Q: The target is G protein, or possibly one domain of it, with this sequence: MLSLKFNANQVRNYLNKLIKKFQNLNPELHKVGQLMVASTDENFQKEQSPYGEKWEHLAPSTLKYKASRGFIMQILQRQGLLRSSIRYRIEKGRVEVGSPLPYASYLQEGTKKMPKRQFLGVSQRDRREIIAILKGSLR

The starting design is a 77-residue minibinder: MKQSVRRIQLGKNPGYELRIQEDGEKEPWYPVYQTPEQLKRAKERLERILKYEKLSPKNVEAIRSAIEDIEELEAEQ

Folding the sequences together gives this model.
Amino acid sequence: MLSLKFNANQVRNYLNKLIKKFQNLNPELHKVGQLMVASTDENFQKEQSPYGEKWEHLAPSTLKYKASRGFIMQILQRQGLLRSSIRYRIEKGRVEVGSPLPYASYLQEGTKKMPKRQFLGVSQRDRREIIAILKGSLR
Amino acid sequence: MKQSVRRIQLGKNPGYELRIQEDGEKEPWYPVYQTPEQLKRAKERLERILKYEKLSPKNVEAIRSAIEDIEELEAEQ
Repeated sequence: MLSLKFNANQVRNYLNKLIKKFQNLNPELHKVGQLMVASTDENFQKEQSPYGEKWEHLAPSTLKYKASRGFIMQILQRQGLLRSSIRYRIEKGRVEVGSPLPYASYLQEGTKKMPKRQFLGVSQRDRREIIAILKGSLR
Repeated sequence: MKQSVRRIQLGKNPGYELRIQEDGEKEPWYPVYQTPEQLKRAKERLERILKYEKLSPKNVEAIRSAIEDIEELEAEQ
């Protein structure tokens, strides 16, 4: 290993500069989290997946099963609560976006009785915006 | 439970985020409020926090200031 013989002070100074650079990413990671919560809320607003696919309409005439009015109202109530529960967390240089509600996966993926209402995912637009946020911090 | 609030700006969209850390959690969660309906829910949540949670004086002031800002935004609609 011919290039590894730095003195201890040079190595320590280089590592300190790297540590400071990575420590400055937190504001950008907060911006990514805020972006993804807003993008997720837009999917609820437009009643569409992150990829632009409209959710199936919740009417007795359009559902695979003859759904009762009570069942449809329960789906709508769960959908409203889920929308208001979306939040982000930063964990060791990563951003997590989601919901603590136990039924979140049922809406996201659907069930045999309920059509899916996909709300969570990273669109191509989201990916481009995330890259732009992170490139801004590296400058 | 540790709680605070801060104003955010995402593009042209002003808003608020809460910082909520439950006892025993290593990292906080951040709910985000930007649309008029979301800001209404944020105000309701902040009012409950003021009523039921034990808060530092600095956090009380920040929360009251946020409620006033939201009320001003609601009046401008």

Where on the target does it sit?

A: The site combines a helical surface, including the target's His30, Gln34, Val37, Ala38, Asp41 and Ser84, with a strand running through Arg87, Tyr88 and Arg89. The binder meets it with three strands, nearby loops and its first helix. The structures are computed, and every verdict on binding comes from a prediction about the interface, with nothing measured.

Q: The first trial mutates the binder with Glu25Asp/Pro31Gln/Lys58Glu. What happens?

A: Glu25, in a loop, forms a salt bridge with the target's Arg89, and Pro31, in the third strand, rests against its Arg87. Lys58, in the second helix, has no lasting contact. The variant is predicted to bind more tightly and becomes the best design so far. Asp25 keeps the bridge and Glu58 stays off the target. Gln31 still meets Arg87 and adds a hydrogen bond to the target's Ser84 backbone, while the binder's Arg41 leaves Ser84. That bond, which proline cannot donate, may explain the gain, though it is not tested alone.

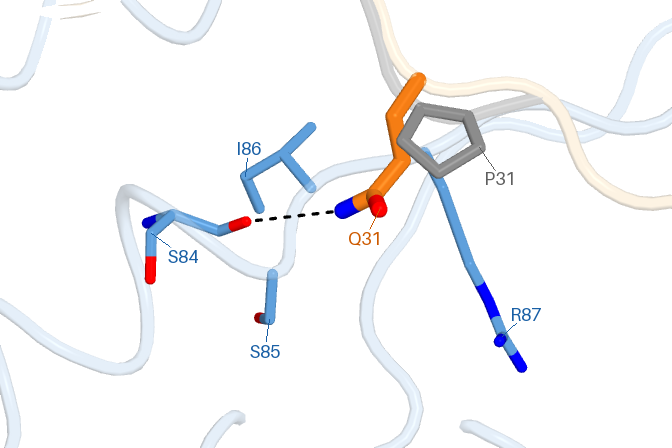
Pro31Gln near the target's Ser84 and Arg87, with the old side chain gray, the new one orange and target residues blue. Dashes in these pictures mark polar contacts in a single prediction; the description keeps to bonds found in a majority of the models.

Q: What about Glu17Gln/Asp25Glu/Glu27His?

A: Glu17, in the second strand, hydrogen-bonds to the target's Gln34 and Tyr88. Asp25 and its loop neighbor Glu27 both engage the target's Arg89. Predicted affinity decreases sharply, and no reliable pose emerges. Glu25 already made the salt bridge in the starting design, so suspicion falls on the other two mutations.

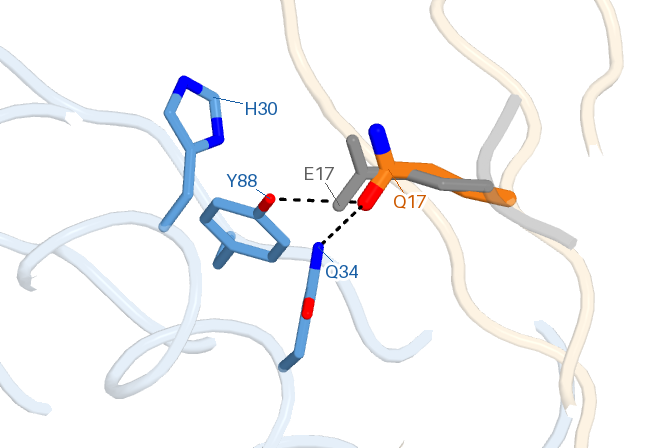
Glu17Gln beside the target's His30, Gln34 and Tyr88.

Q: How does Gln9Tyr/Glu22Asp/Gln38Ser fare?

A: Gln9 and Glu22 only graze the target's Lys31 and Arg87, respectively, while Gln38, in the first helix, hydrogen-bonds to its Asp41. This variant scores below the best design so far. None of the new residues holds a contact, and serine is probably too short to reach Asp41.

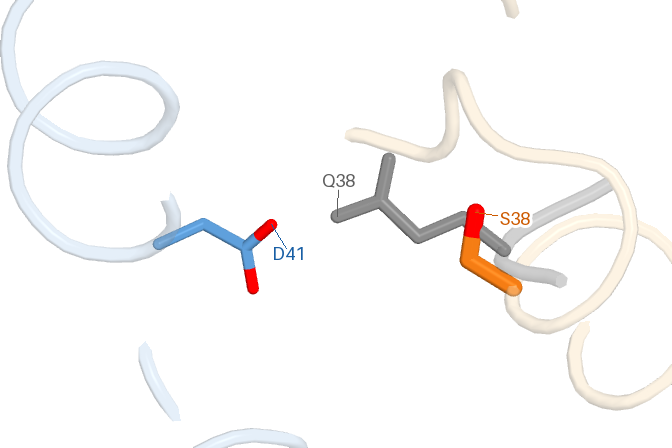
Gln38Ser and the target's Asp41.

Q: And Leu10Tyr/Val32His/Gln34Val?

A: Leu10, in the first strand, leans on the target's Gln34, and Val32, in the third, nestles against its Gln34, Val37 and Tyr88. The binder's own Gln34, in a loop, brushes the target's Ala38. The result is much less likely to bind, by the model, and its placement is uncertain. Larger, more polar rings may fit poorly where leucine and valine sat.

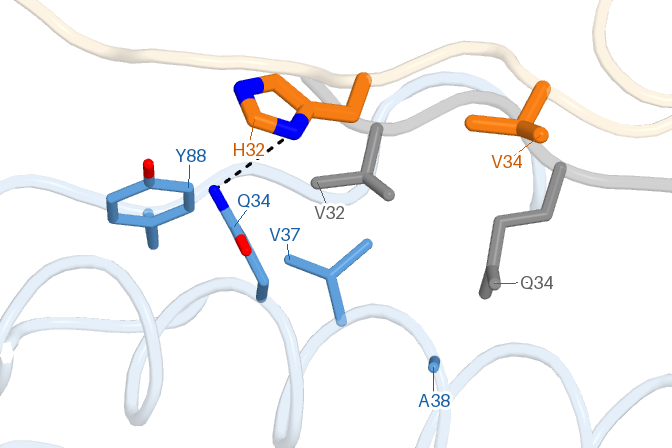
Val32His/Gln34Val with the target's Gln34, Val37, Ala38 and Tyr88.

Q: What does Glu17Tyr/Trp29Phe/Tyr33Phe do?

A: Glu17 bonds to the target's Gln34 and Tyr88, and Trp29, in the third strand, spreads across its Arg87, Tyr88, Arg89 and Glu96. Tyr33 has no regular partner. These mutations are predicted to diminish binding greatly, leaving no trustworthy pose. Phenylalanine offers less surface than tryptophan, and tyrosine may crowd position 17; either could be responsible.

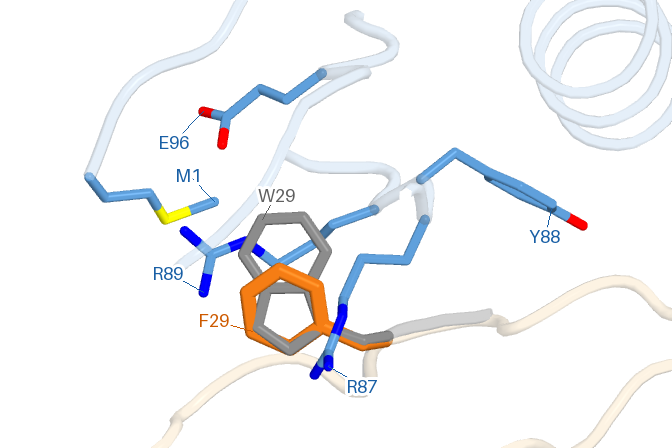
Trp29Phe near the target's Arg87, Tyr88, Arg89 and Glu96.

Q: How about Leu10Asp/Glu17Gln/Asp25Glu?

A: Leu10 and Glu17 both meet the target's Gln34, with Glu17 also bonding to its Tyr88, and Asp25 pairs with its Arg89. The variant is predicted to bind far more weakly. Glu25 keeps the bridge and Gln17 bonds to Tyr88, but Asp10 makes no stable contact. The binder's Ile8 also leaves Gln34, its Arg6 loses a hydrogen bond to the target's His30, and its Glu27 loses a backbone bond to Arg89. A new bridge from the binder's Glu22 to the target's Arg87 does not compensate. Putting a charge in place of leucine plausibly loosens the first strand's hold.

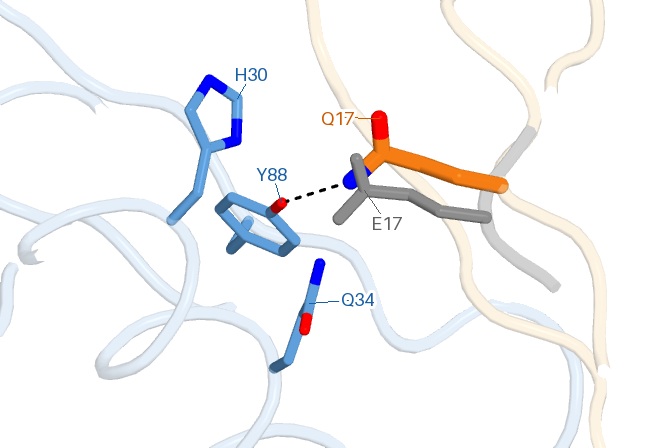
Glu17Gln with the target's His30, Gln34 and Tyr88.

Q: What follows from Glu17Ala/Glu22Phe?

A: Glu17 has its hydrogen bonds to the target's Gln34 and Tyr88, and Glu22, in a loop, skims its Arg87. Predicted affinity increases, and both mutations are carried forward. Ala17 makes no lasting contact, Phe22 only skims Arg87, and the bonds from the binder's Arg6 and Glu27 disappear. However, the binder's Gln34 now rests on the target's Ala38 and hydrogen-bonds to its Asp41. The mutated residues' own contacts do not explain the gain, but the bonds at position 17 are evidently dispensable here.

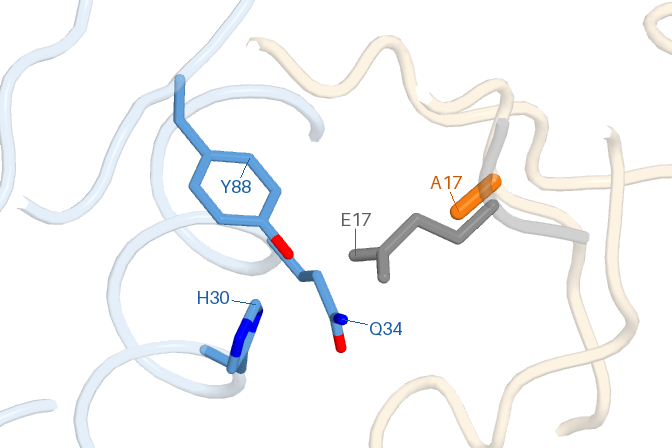
Glu17Ala near the target's His30, Gln34 and Tyr88.

Q: What about Asp25Glu/Glu27His on that design?

A: Asp25 bridges to the target's Arg89, and Glu27 lies against its Arg89 and Glu91. The pair scores far below the best design so far, with no dependable pose. Since Glu25 can make the bridge, His27 is the likelier cause, perhaps because it removes a negative charge beside the arginine.

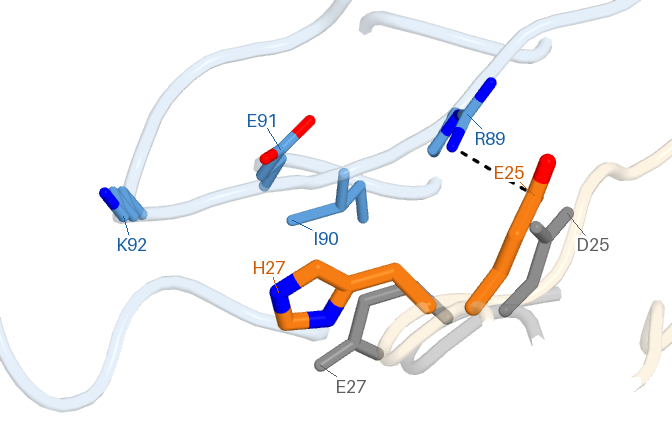
Asp25Glu/Glu27His by the target's Arg89, Ile90, Glu91 and Lys92.

Q: And Gln9Asn/Leu10Tyr/Trp29Gln?

A: Gln9 grazes the target's Gln34 and Leu10 sits against it, while Trp29 covers the target's Arg87, Tyr88 and Arg89. Predicted affinity drops steeply, and the model cannot place the binder with confidence. Glutamine lacks tryptophan's broad flat face, and Tyr10 may be too bulky.

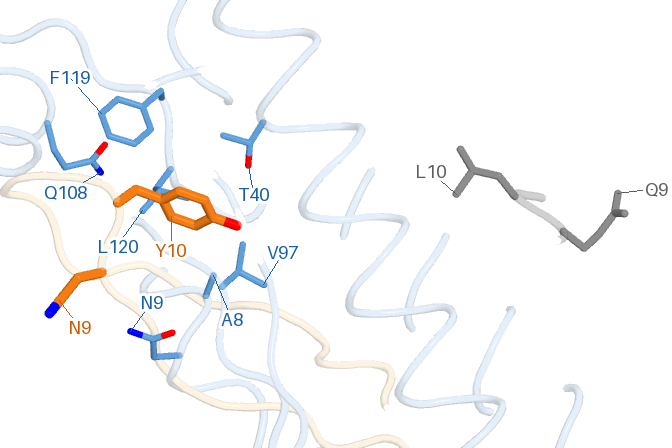
Gln9Asn/Leu10Tyr, overlaid on the earlier design's pose, with target residues including Ala8, Asn9, Thr40 and Phe119.

Q: How does Glu27Asp/Trp29Phe/Arg45Gln turn out?

A: Glu27 touches the target's Arg89 and Glu91, Trp29 lies along its strand from Arg87 to Arg89, and Arg45, in the first helix, meets its Ser84. By the model, this variant is far less likely to bind, and its pose is unresolved. All three side chains shrink, so lost reach and surface are a reasonable guess.

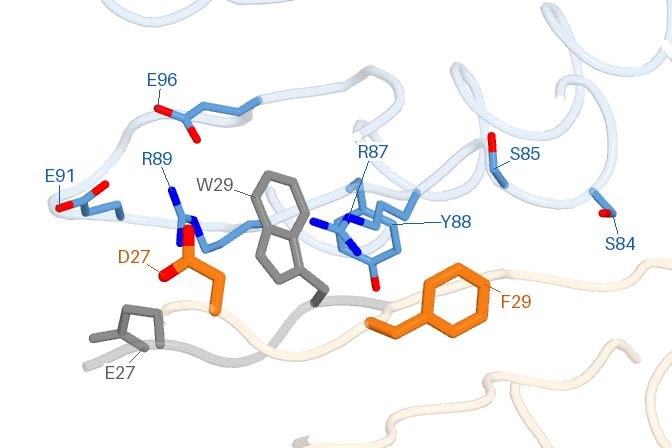
Glu27Asp/Trp29Phe, overlaid on the earlier design's pose, near the target's Arg87, Tyr88, Arg89 and Glu91.

Q: What is the effect of Pro28Ile/Trp29Val/Gln38Glu?

A: Pro28, in the loop before the third strand, lightly touches the target's Tyr88 and Arg89. Trp29 covers that same stretch, and Gln38 bonds to the target's Asp41. Much weaker binding is predicted, with no convincing pose. Valine would cover little of the strand, and Glu38 would set one negative charge against another.

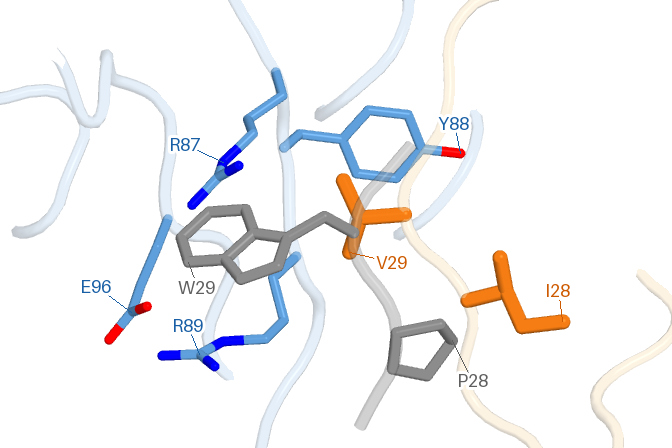
Pro28Ile/Trp29Val, overlaid on the earlier design's pose, with the target's Arg87, Tyr88, Arg89 and Glu96.

Q: What about Pro28Asn/Tyr30Lys?

A: Pro28 is at the fringe of the target's Tyr88 and Arg89. Tyr30 rests against the target's His30 and Tyr88 and makes a backbone-to-backbone hydrogen bond with Tyr88, as paired strands do. The mutations are predicted to diminish binding severely, and no clear pose remains. Lysine has the same backbone, so the missing ring or a loop loosened without proline is the more likely problem.

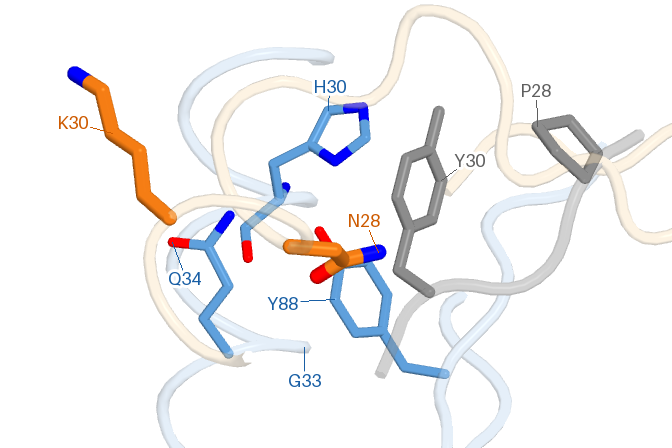
Pro28Asn/Tyr30Lys, overlaid on the earlier design's pose, beside the target's His30, Gln34 and Tyr88.

Q: And Trp29Phe/Tyr30Arg/Arg45Glu?

A: Trp29 and Tyr30 together span the target's His30 and Arg87 through Arg89, while Arg45 touches its Ser84. This design scores well below the best design so far and has no reliable placement. Changing both aromatics probably disturbs the center of the interface, though the charge reversal at 45 may contribute.

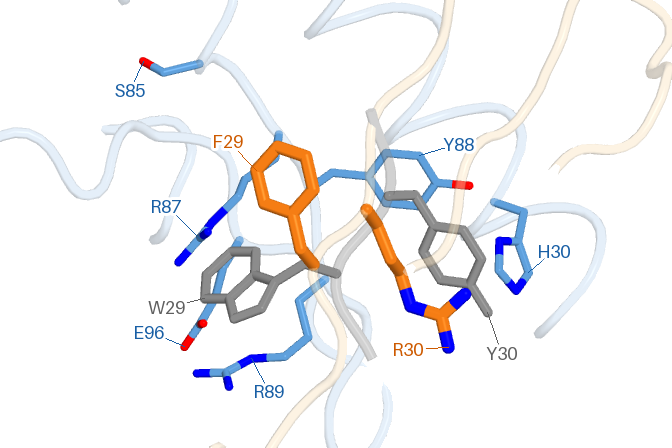
Trp29Phe/Tyr30Arg, overlaid on the earlier design's pose, near the target's His30, Arg87, Tyr88 and Arg89.

Q: What happens with Arg6Glu/Ala17Gln/Asp25Glu?

A: Arg6, in the first strand, and Ala17 have no persistent contacts at this point, and Asp25 bridges to the target's Arg89. The combination is predicted to boost binding and becomes the best design so far. Glu6 stays off the target, Glu25 keeps the bridge, and Gln17 hydrogen-bonds to the target's Gln34 and Tyr88. Regaining those bonds with a neutral side chain may help. Gln17 and Glu25 also appeared together in two poor variants, which points toward their companions there, His27 and Asp10.

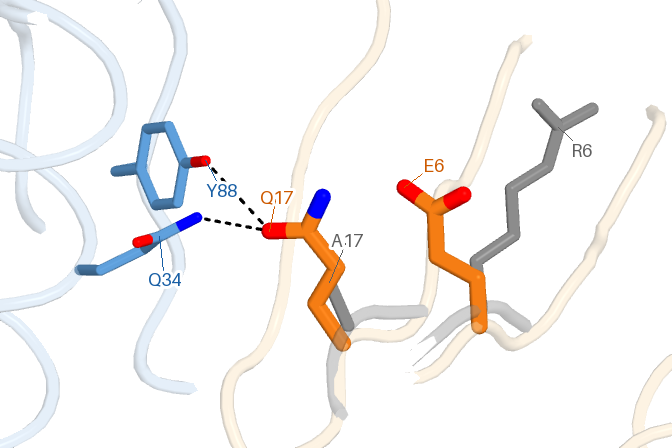
Arg6Glu/Ala17Gln with the target's Gln34 and Tyr88.

Q: How does Gln17Tyr/Phe22Asp/Gln38Arg compare?

A: Gln17 bonds to the target's Gln34 and Tyr88, Phe22 brushes its Arg87, and Gln38 bonds to its Asp41. Predicted affinity decreases greatly, and the pose is uncertain. Arginine might be expected to pair with Asp41, but no benefit shows. Crowding by Tyr17, present in an earlier poor variant too, is one possibility.

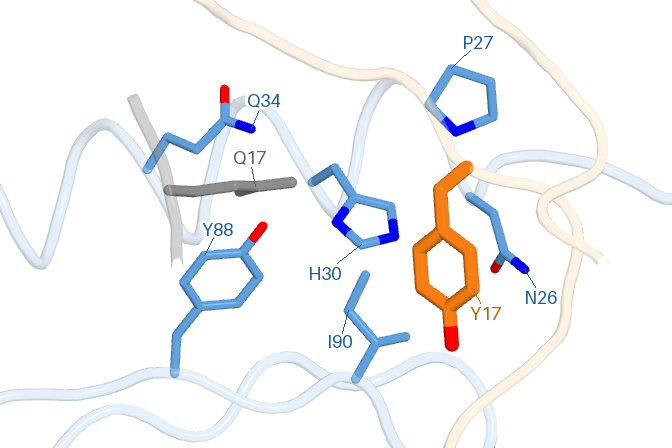
Gln17Tyr, overlaid on the earlier design's pose, near the target's His30, Gln34 and Tyr88.

Q: What about Gln17Asp/Gln38Glu?

A: Both glutamines make hydrogen bonds, Gln17 to the target's Gln34 and Tyr88, and Gln38 to its Asp41. The variant is much less likely to bind, by the model, which finds no credible pose. Alanine was tolerated at 17, so lost bonds there seem an insufficient reason. Repulsion between Glu38 and Asp41, or a poorly partnered charge on Asp17, fits better.

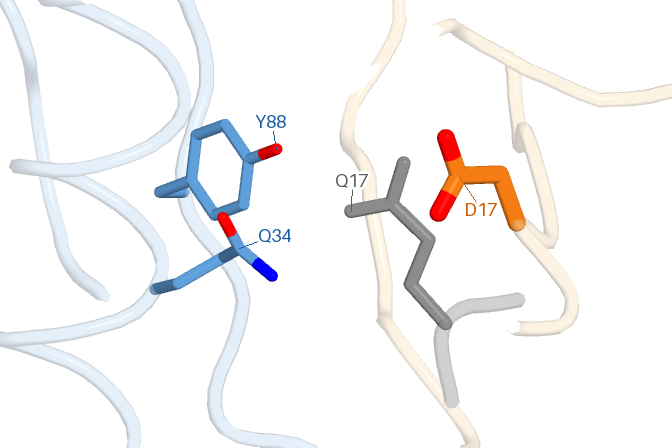
Gln17Asp beside the target's Gln34 and Tyr88.

Q: And Gln17Leu/Phe22Trp/Glu27Tyr?

A: Gln17 bonds to the target's Gln34 and Tyr88, Phe22 grazes its Arg87, and Glu27 lies against its Arg89. These mutations are predicted to weaken binding drastically, with no well-defined pose. Leucine may suit the polar partners poorly, and tyrosine, like histidine earlier, removes an acid beside Arg89.

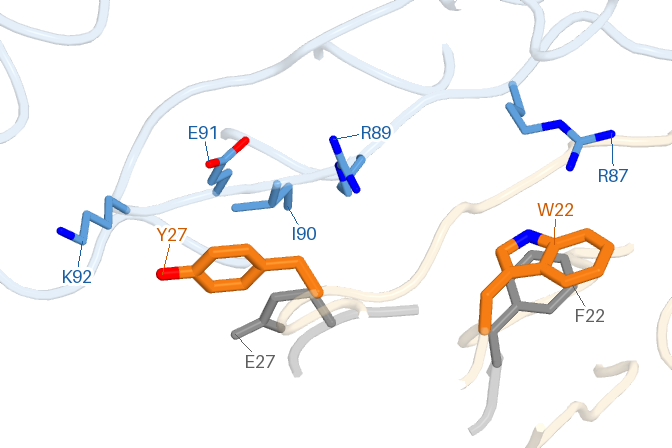
Phe22Trp/Glu27Tyr near the target's Arg87, Arg89 and Glu91.

Q: What does Leu10Met/Phe22Gln do?

A: Leu10 sits against the target's Gln34, and Phe22 has only glancing contact with its Arg87. The pair scores far below the best design so far. Yet Met10 and Gln22 keep those same contacts, and the one loss is between the binder's Gln34 and the target's Ala38. The contacts do not account for so large a drop.

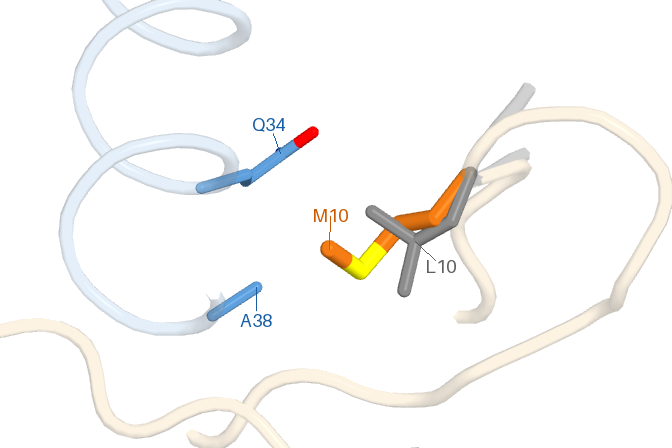
Leu10Met with the target's Gln34 and Ala38.

Q: How does Glu27Asp/Tyr30Arg/Val32Pro fare?

A: Glu27 meets the target's Arg89, Tyr30 its His30 and Tyr88, and Val32 its Gln34, Val37 and Tyr88. The variant is predicted to bind much more weakly. The new residues keep those partners, including the backbone bond to Tyr88, but the pose shifts. Asp27 also touches the target's Ile90 and comes close to its like-charged Glu91. The binder's Gln31 gains a hydrogen bond to the target's Arg87, while its Ile8 and Gln34 lose the target's Gln34 and Ala38, respectively. Charge repulsion and a strand distorted by proline could both contribute.

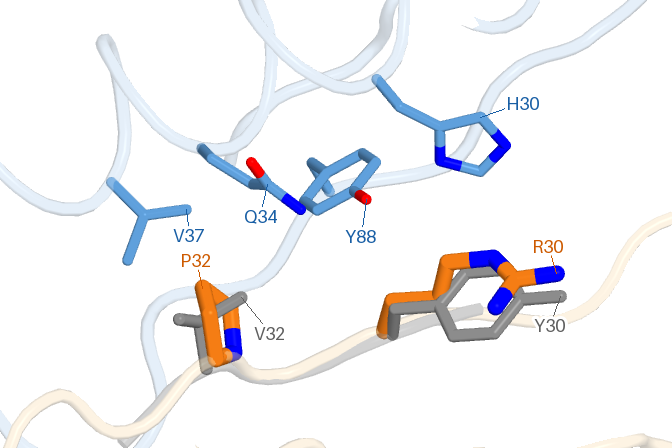
Tyr30Arg/Val32Pro, with the old binder overlaid on the new pose, near the target's His30, Gln34, Val37 and Tyr88.

Q: Which design is best overall?

A: It is the one from the Arg6Glu/Ala17Gln/Asp25Glu trial: MKQSVERIQLGKNPGYQLRIQFDGEKEPWYQVYQTPEQLKRAKERLERILKYEKLSPENVEAIRSAIEDIEELEAEQ

Relative to the start it carries Arg6Glu/Glu17Gln/Glu22Phe/Pro31Gln/Lys58Glu, with position 25 back at glutamate. It is predicted to bind far more tightly than the starting design, and its modelled interface is confident.

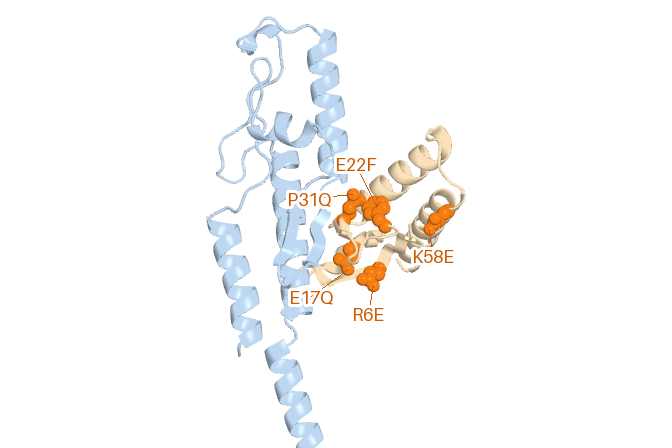
The whole final complex, with the target pale blue, the binder pale orange and side chains that differ from the start as orange spheres.

Q: So what does this target want from a binder?

A: The predictions favor a strand that pairs with the target's backbone at Tyr88. On it, the binder's Trp29 covers the target's Arg87 through Arg89, Tyr30 sets a ring against His30 and Tyr88, Gln31 bonds to the Ser84 backbone, and a compact Val32 fits against Gln34, Val37 and Tyr88.

Around that strand, they favor the binder's aliphatic Ile8 and Leu10 against the target's Gln34, and glutamine at 17 to bond with Gln34 and Tyr88, although alanine is tolerated. The target's Arg89 suits either acid at binder position 25 and glutamate at 27. The binder's Gln34 rests on the target's Ala38, and its neutral Gln38 reaches the target's Asp41. Phe22 is worth keeping, though its role is unexplained.

The predictions disfavor a smaller residue at binder position 29, a positive charge at 30, replacements for Leu10, Glu27 or Val32, tyrosine, leucine or aspartate at 17, and a shortened or charged side chain at 38. Every mutation came with others, so these preferences are inferences from combinations.